The surface this nanobody covers on bacterial translation initiation factor IF-3 is formed by two helices and the loop that follows the second. It is mostly polar and charged, with an acidic stretch where helix turns into loop and a small hydrophobic patch nearby.

The target sequence is: MVREERIRINERIRAKRVRLIDSEGKQLGVFPREEALRKAKDEGMDLLEVAPQADPPVCRILDYGKFKYQQEKRRRKSKKPHDSNVLKEVRLGYRIGEHDFQIKCRKVSKFLGEGHKVKIVLRFRGREMIYQDRGREILERVVQEVEDIGKPASHPAARGRRLEQYIAPKSSK

The starting nanobody is: QVQLQESGGGLVQAGGSLRLSCAASGNTSSLYRMGWYRQAPGKEREFVAAIGRSGSTNYADSVKGRFTISRDNAKNTVYLQMNSLKPEDTAVYYCASILNGYWGQGTQVTVSS

All structures and outcomes here are computed rather than measured, with each effect judged by comparing how predicted interfaces score. Residues are numbered sequentially along each chain, not by an antibody scheme.

At the start, the binder's Tyr32 and Arg33 in CDR1 and Ser56 and Asn58 in CDR2 meet the target's stretch from Gln144 to Asp148. Ile98 and Leu99 in CDR3 lie against the helix carrying the target's Gln102 and Arg106, and framework residues Tyr37, Phe47 and Trp103 add packing. Each variant is made from, and compared with, the best design so far, called the baseline.

The first variant has lysine in place of Arg33. The arginine forms a salt bridge with the target's Glu147, rests against Gln144 and Glu145, and hydrogen-bonds to the Gln144 backbone, while its own backbone bonds to Asp148. This variant ranks far lower, and the binder can no longer be placed reliably. Lysine keeps the charge, so its shorter reach may matter in this setting, but there is no dependable structure to check.

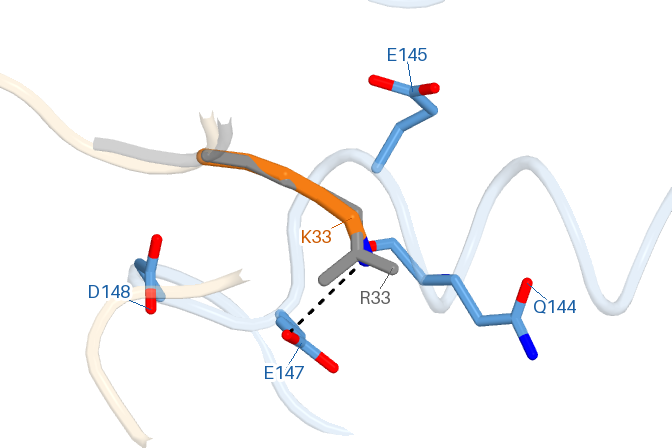
Lysine in place of Arg33, with the old side chain gray, the new one orange and the target's Gln144, Glu145, Glu147 and Asp148 blue. In every panel, a dashed line is a polar contact in that particular model; only those that persist from model to model count as bonds in the text.

Next is leucine in place of Ile98, a CDR3 residue that lies against the target's Gln102 and hydrogen-bonds through its backbone to Arg106. The mutation is computed to be unfavorable. Leucine still touches Gln102, but the backbone bond is gone, and the binder's Leu99 loses contact with the target's Val146. Moving the side chain's branch point probably shifts the loop.

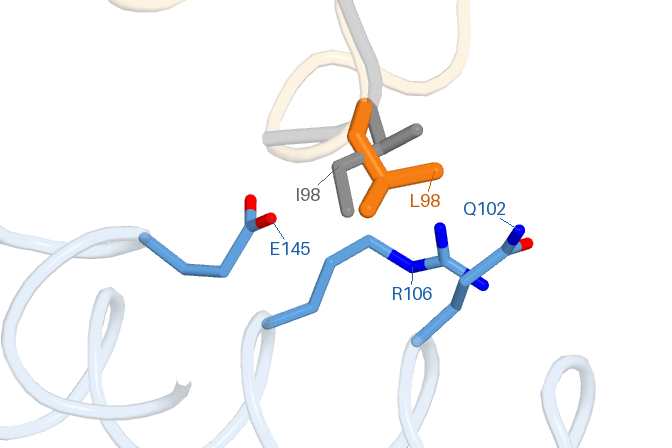
Leucine in place of Ile98, beside the target's Gln102, Arg106 and Glu145.

In CDR2, asparagine goes in place of Gly52, which only grazes the target's Glu147 and Asp148. The variant comes out far behind in the prediction, with no trustworthy pose. There may be little room for a side chain this close to the target's loop.

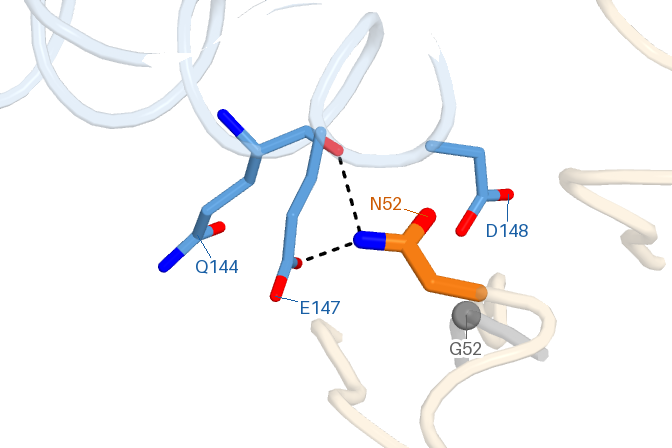
Asparagine in place of Gly52, near the target's Gln144, Glu147 and Asp148.

Further along CDR2 comes phenylalanine in place of Ser56, which hydrogen-bonds to the target's Glu147. This scores far below the baseline and leaves the binding mode uncertain. A bulky ring with no hydrogen-bond donor is likely a poor partner for a carboxylate.

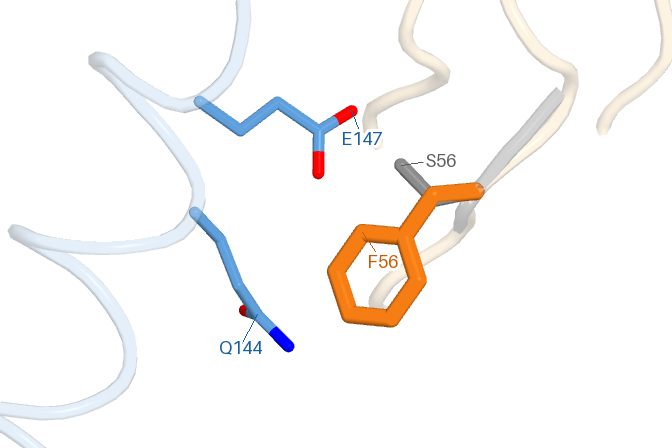
Phenylalanine in place of Ser56, overlaid on the baseline pose with the target's Gln144 and Glu147.

Alanine in place of Gly52 adds just a methyl group where the binder skims the target's Glu147 and Asp148. It ranks lower. The alanine does pack against Glu147, and the binder's Arg33 gains a salt bridge to the target's Glu145, so added contacts need not mean a better design. As with asparagine, the cost may lie in crowding or in losing glycine's backbone freedom.

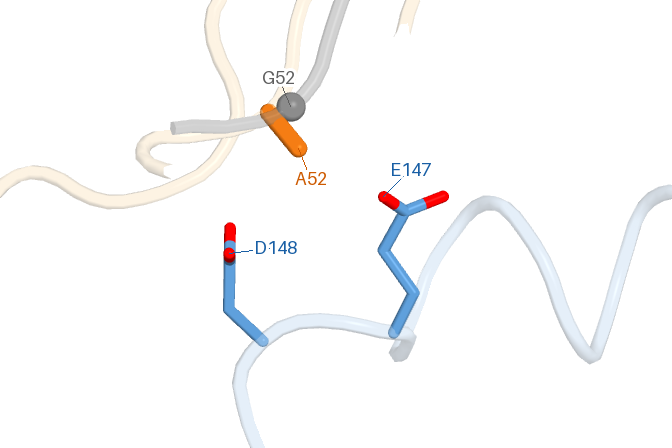
Alanine in place of Gly52, next to the target's Glu147 and Asp148.

Back in CDR3, threonine in place of Ile98 alters the residue that meets the target's Gln102 and Arg106. The change is predicted to be deleterious. Threonine keeps both interactions and adds a hydrogen bond to Gln102, so the contacts do not explain the loss. Perhaps the new bond fails to repay the cost of taking a hydroxyl out of water.

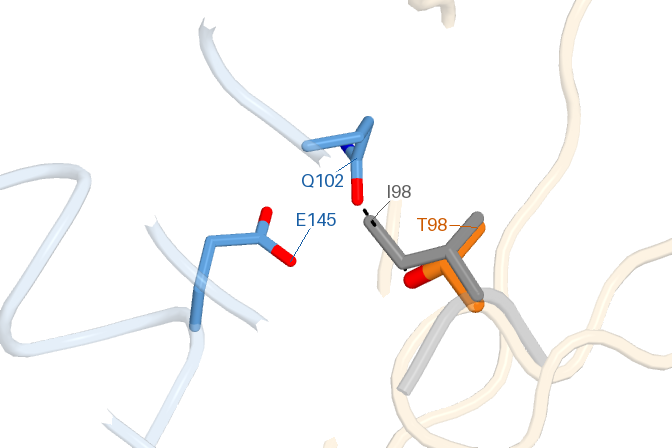
Threonine in place of Ile98, with the baseline binder overlaid on the new pose beside the target's Gln102 and Glu145.

One variant combines arginine in place of Tyr32 in CDR1 with lysine in place of Ala50 in CDR2. The tyrosine leans on the target's Asp148, and the alanine just brushes Glu145. The pair is computed to be strongly unfavorable, and no convincing complex emerges. Adding positive charge near acidic residues is evidently not enough, though neither mutation can be blamed individually.

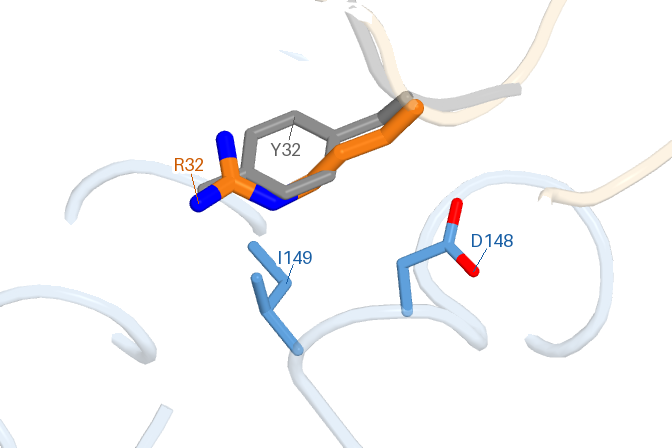
Arginine in place of Tyr32, superimposed on the baseline pose near the target's Asp148 and Ile149.

Proline in place of Ile98 again changes the residue that packs against the target's Gln102 and bonds through its backbone to Arg106. This variant ranks higher and becomes the baseline. Proline makes the same contacts, so the gain may come from its ring holding CDR3 in a suitable shape, a restraint that neither leucine nor threonine offers.

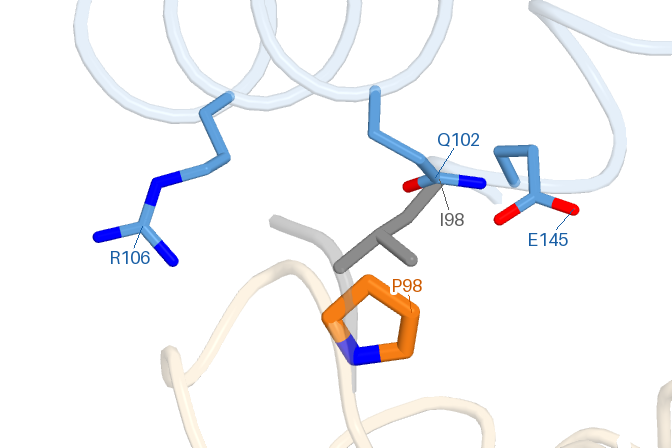
Proline in place of Ile98, beside the target's Gln102, Arg106 and Glu145.

With Pro98 carried forward, lysine in place of Ser56 is paired with histidine in place of Gly101. The serine hydrogen-bonds to the target's Glu147, while the CDR3 glycine has no consistent partner. The combination scores below the baseline. His101 reaches the target's Arg106, and Lys56 lies against Glu147 without a hydrogen bond or salt bridge. Losing serine's bond is a plausible cause, in line with the phenylalanine result, but histidine could also contribute.

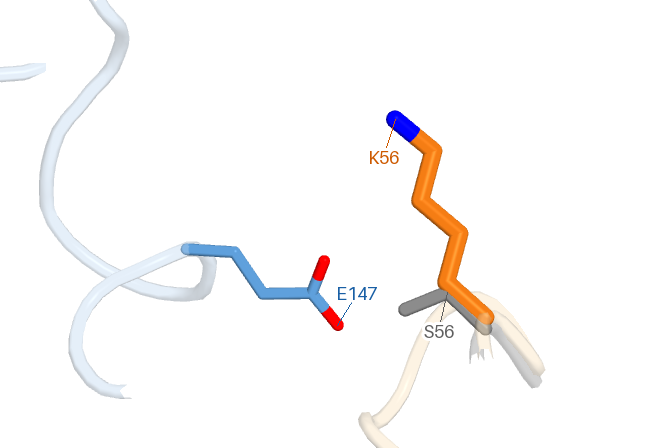
Lysine in place of Ser56, with the target's Glu147.

In CDR1, histidine goes in place of Tyr32, which in this baseline rests on the target's Asp148 and Ile149. The mutation is predicted to be neutral, and tyrosine stays. The smaller ring hardly reaches either residue, suggesting that this packing contributes little.

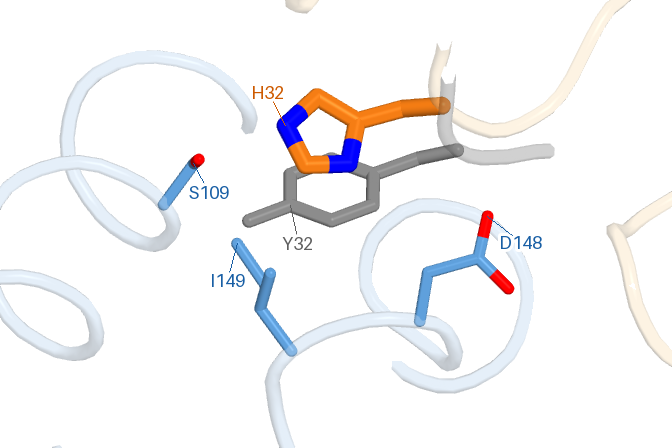
Histidine in place of Tyr32, near the target's Ser109, Asp148 and Ile149.

Alanine in place of Gly52 now comes together with isoleucine in place of Asn100. The glycine lightly touches the target's Glu147 and Asp148, and the CDR3 asparagine makes no lasting contact. The variant ranks far lower. Ala52 again presses on Glu147, the binder's Arg33 again pairs with the target's Glu145, and the binder's Ser54 gains a hydrogen bond to Glu147, while Ile100 finds no steady partner. Alanine was unfavorable alone on the earlier baseline and probably contributes, but the contacts do not account for so large a drop.

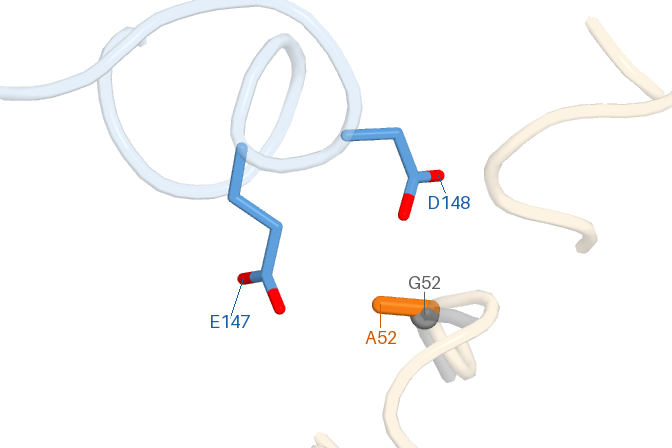
Alanine in place of Gly52 in the double variant, with the target's Glu147 and Asp148.

Phenylalanine in place of Leu99 changes the CDR3 side chain nestled among the target's Cys105, Arg106, Ser109 and Val146. It comes out far behind in the prediction, and the binder has no well-defined position. The patch seems to fit a branched aliphatic group better than a larger, flat ring.

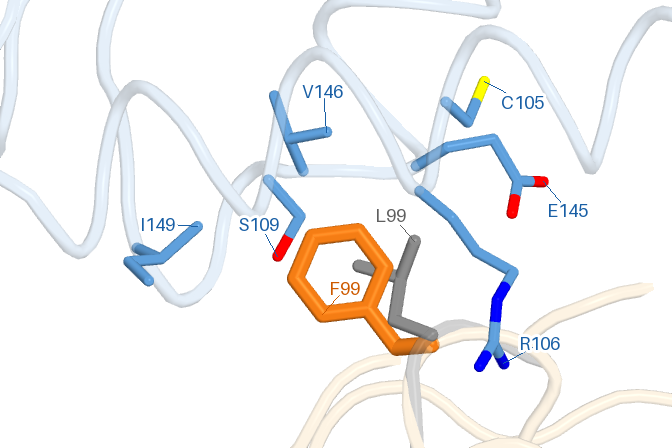
Phenylalanine in place of Leu99, overlaid on the baseline pose among the target's Cys105, Arg106, Ser109 and Val146.

Lysine in place of Arg33 is then made on the Pro98 baseline. As before, the arginine pairs with the target's Glu147, packs against Gln144 and Glu145, and hydrogen-bonds with Gln144 and Asp148. The variant scores above the baseline and replaces it. Lysine preserves all those interactions and adds packing against Glu147.

The same mutation ranked far lower in the starting design, and the two backgrounds differ only at position 98. One reading is that proline steadies the docking enough for the shorter lysine to settle into the acidic site. In any case, a mutation's predicted effect can depend on a residue in another loop.

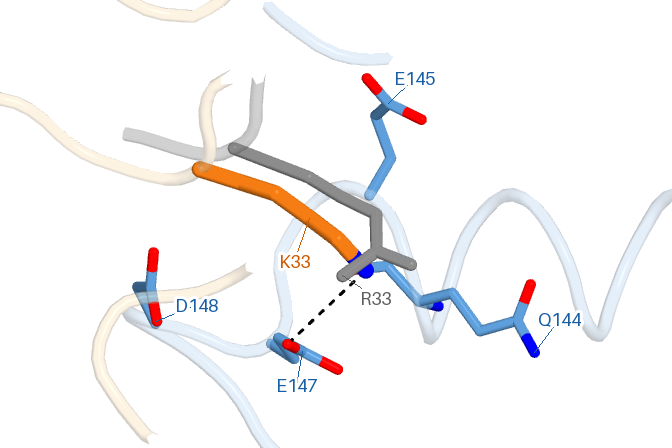
Lysine in place of Arg33, facing the target's Gln144, Glu145, Glu147 and Asp148.

On the baseline carrying Lys33 and Pro98, glutamine goes in place of Gly101, which makes only glancing contact with the target's Arg106. The two designs rank about level, so the mutation is not kept. Glutamine packs against Arg106, but that alone appears to be worth little.

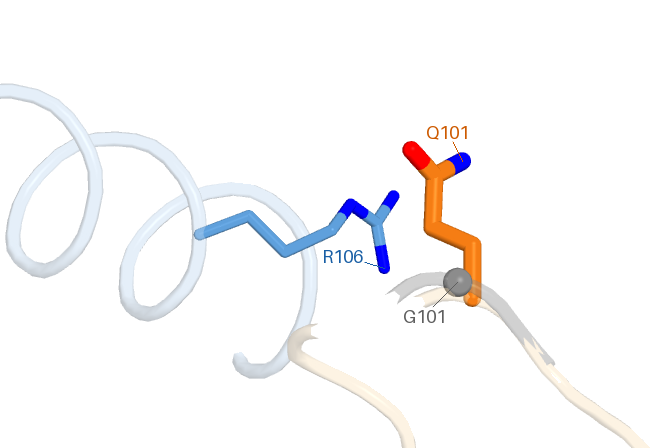
Glutamine in place of Gly101, beside the target's Arg106.

Another variant has tryptophan in place of Leu99, whose target neighbors are now Cys105, Ser109 and Val146. It is predicted to be strongly deleterious, with no reliable docking. Together with phenylalanine, this points to a hollow too small or wrongly shaped for aromatic side chains.

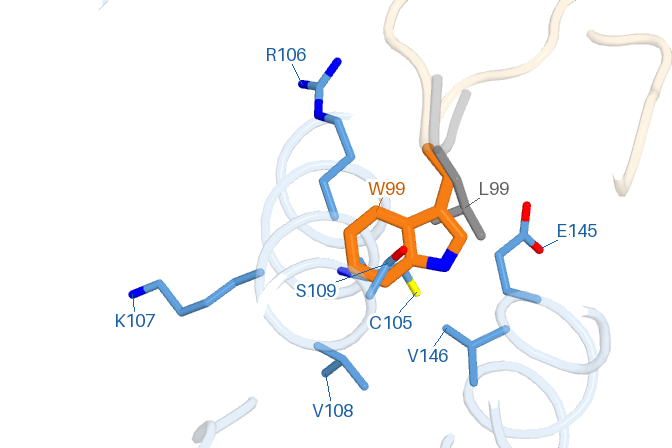
Tryptophan in place of Leu99, superimposed on the baseline pose among the target's Cys105, Arg106, Ser109 and Val146.

Glycine in place of Ala50 is combined with glutamine in place of Gly101. The CDR2 alanine has no stable target contact here, and Gly101 just grazes the target's Arg106. The pair comes out ahead in the prediction, and both mutations are kept. Gln101 packs against Arg106, Gly50 has no steady partner, and the binder's Tyr37 gains a hydrogen bond to the target's Gln102. Since glutamine alone was neutral, the gain appears to need Gly50, by itself or together with Gln101. Removing the methyl may let this face of the binder sit more comfortably.

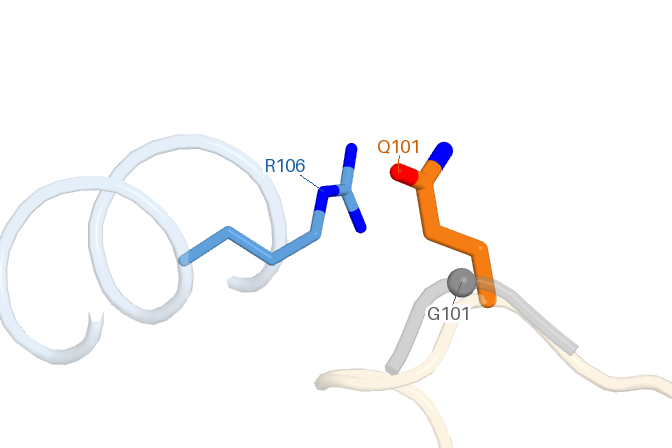
Glutamine in place of Gly101 in the double variant, with the target's Arg106.

The best design overall carries Lys33, Gly50, Pro98 and Gln101. It ranks far higher than the start, and its interface is predicted with confidence.

Its sequence is: QVQLQESGGGLVQAGGSLRLSCAASGNTSSLYKMGWYRQAPGKEREFVAGIGRSGSTNYADSVKGRFTISRDNAKNTVYLQMNSLKPEDTAVYYCASPLNQYWGQGTQVTVSS

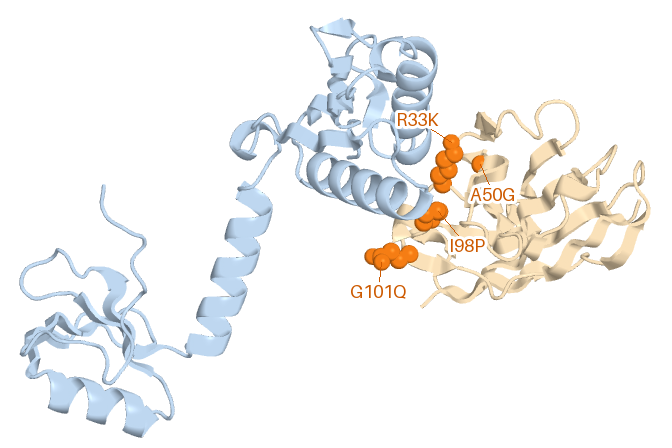
The final complex, with the target pale blue, the binder pale orange and the side chains that differ from the start as orange spheres.

At the target's stretch from Gln144 to Asp148, the predictions favor a well-placed positive charge supported by compact polar residues. Binder position 33 supplies the salt bridge to Glu147, with lysine preferred over arginine only once Pro98 is present. The binder's Ser56 and Asn58 hydrogen-bond to the target's Glu147 and Gln144, respectively, and position 52 fares best as glycine. Position 32 accepts histidine about as well as tyrosine.

Along the target's helix from Gln102 to Ser109, they favor proline at binder position 98 and leucine at 99, with Gln101 against the target's Arg106 coming out ahead when Gly50 accompanies it. Framework residues Tyr37 and Phe47 cover the target's Glu98 and Arg141, and the binder's Asp61 sits near the like charge of the target's Glu137, but these positions, like 58, remain untested.

The predictions argue against aromatic rings at binder position 99, a side chain at 52, leucine or threonine at 98, bulky replacements for Ser56, and extra positive charges added simply because the target is acidic nearby.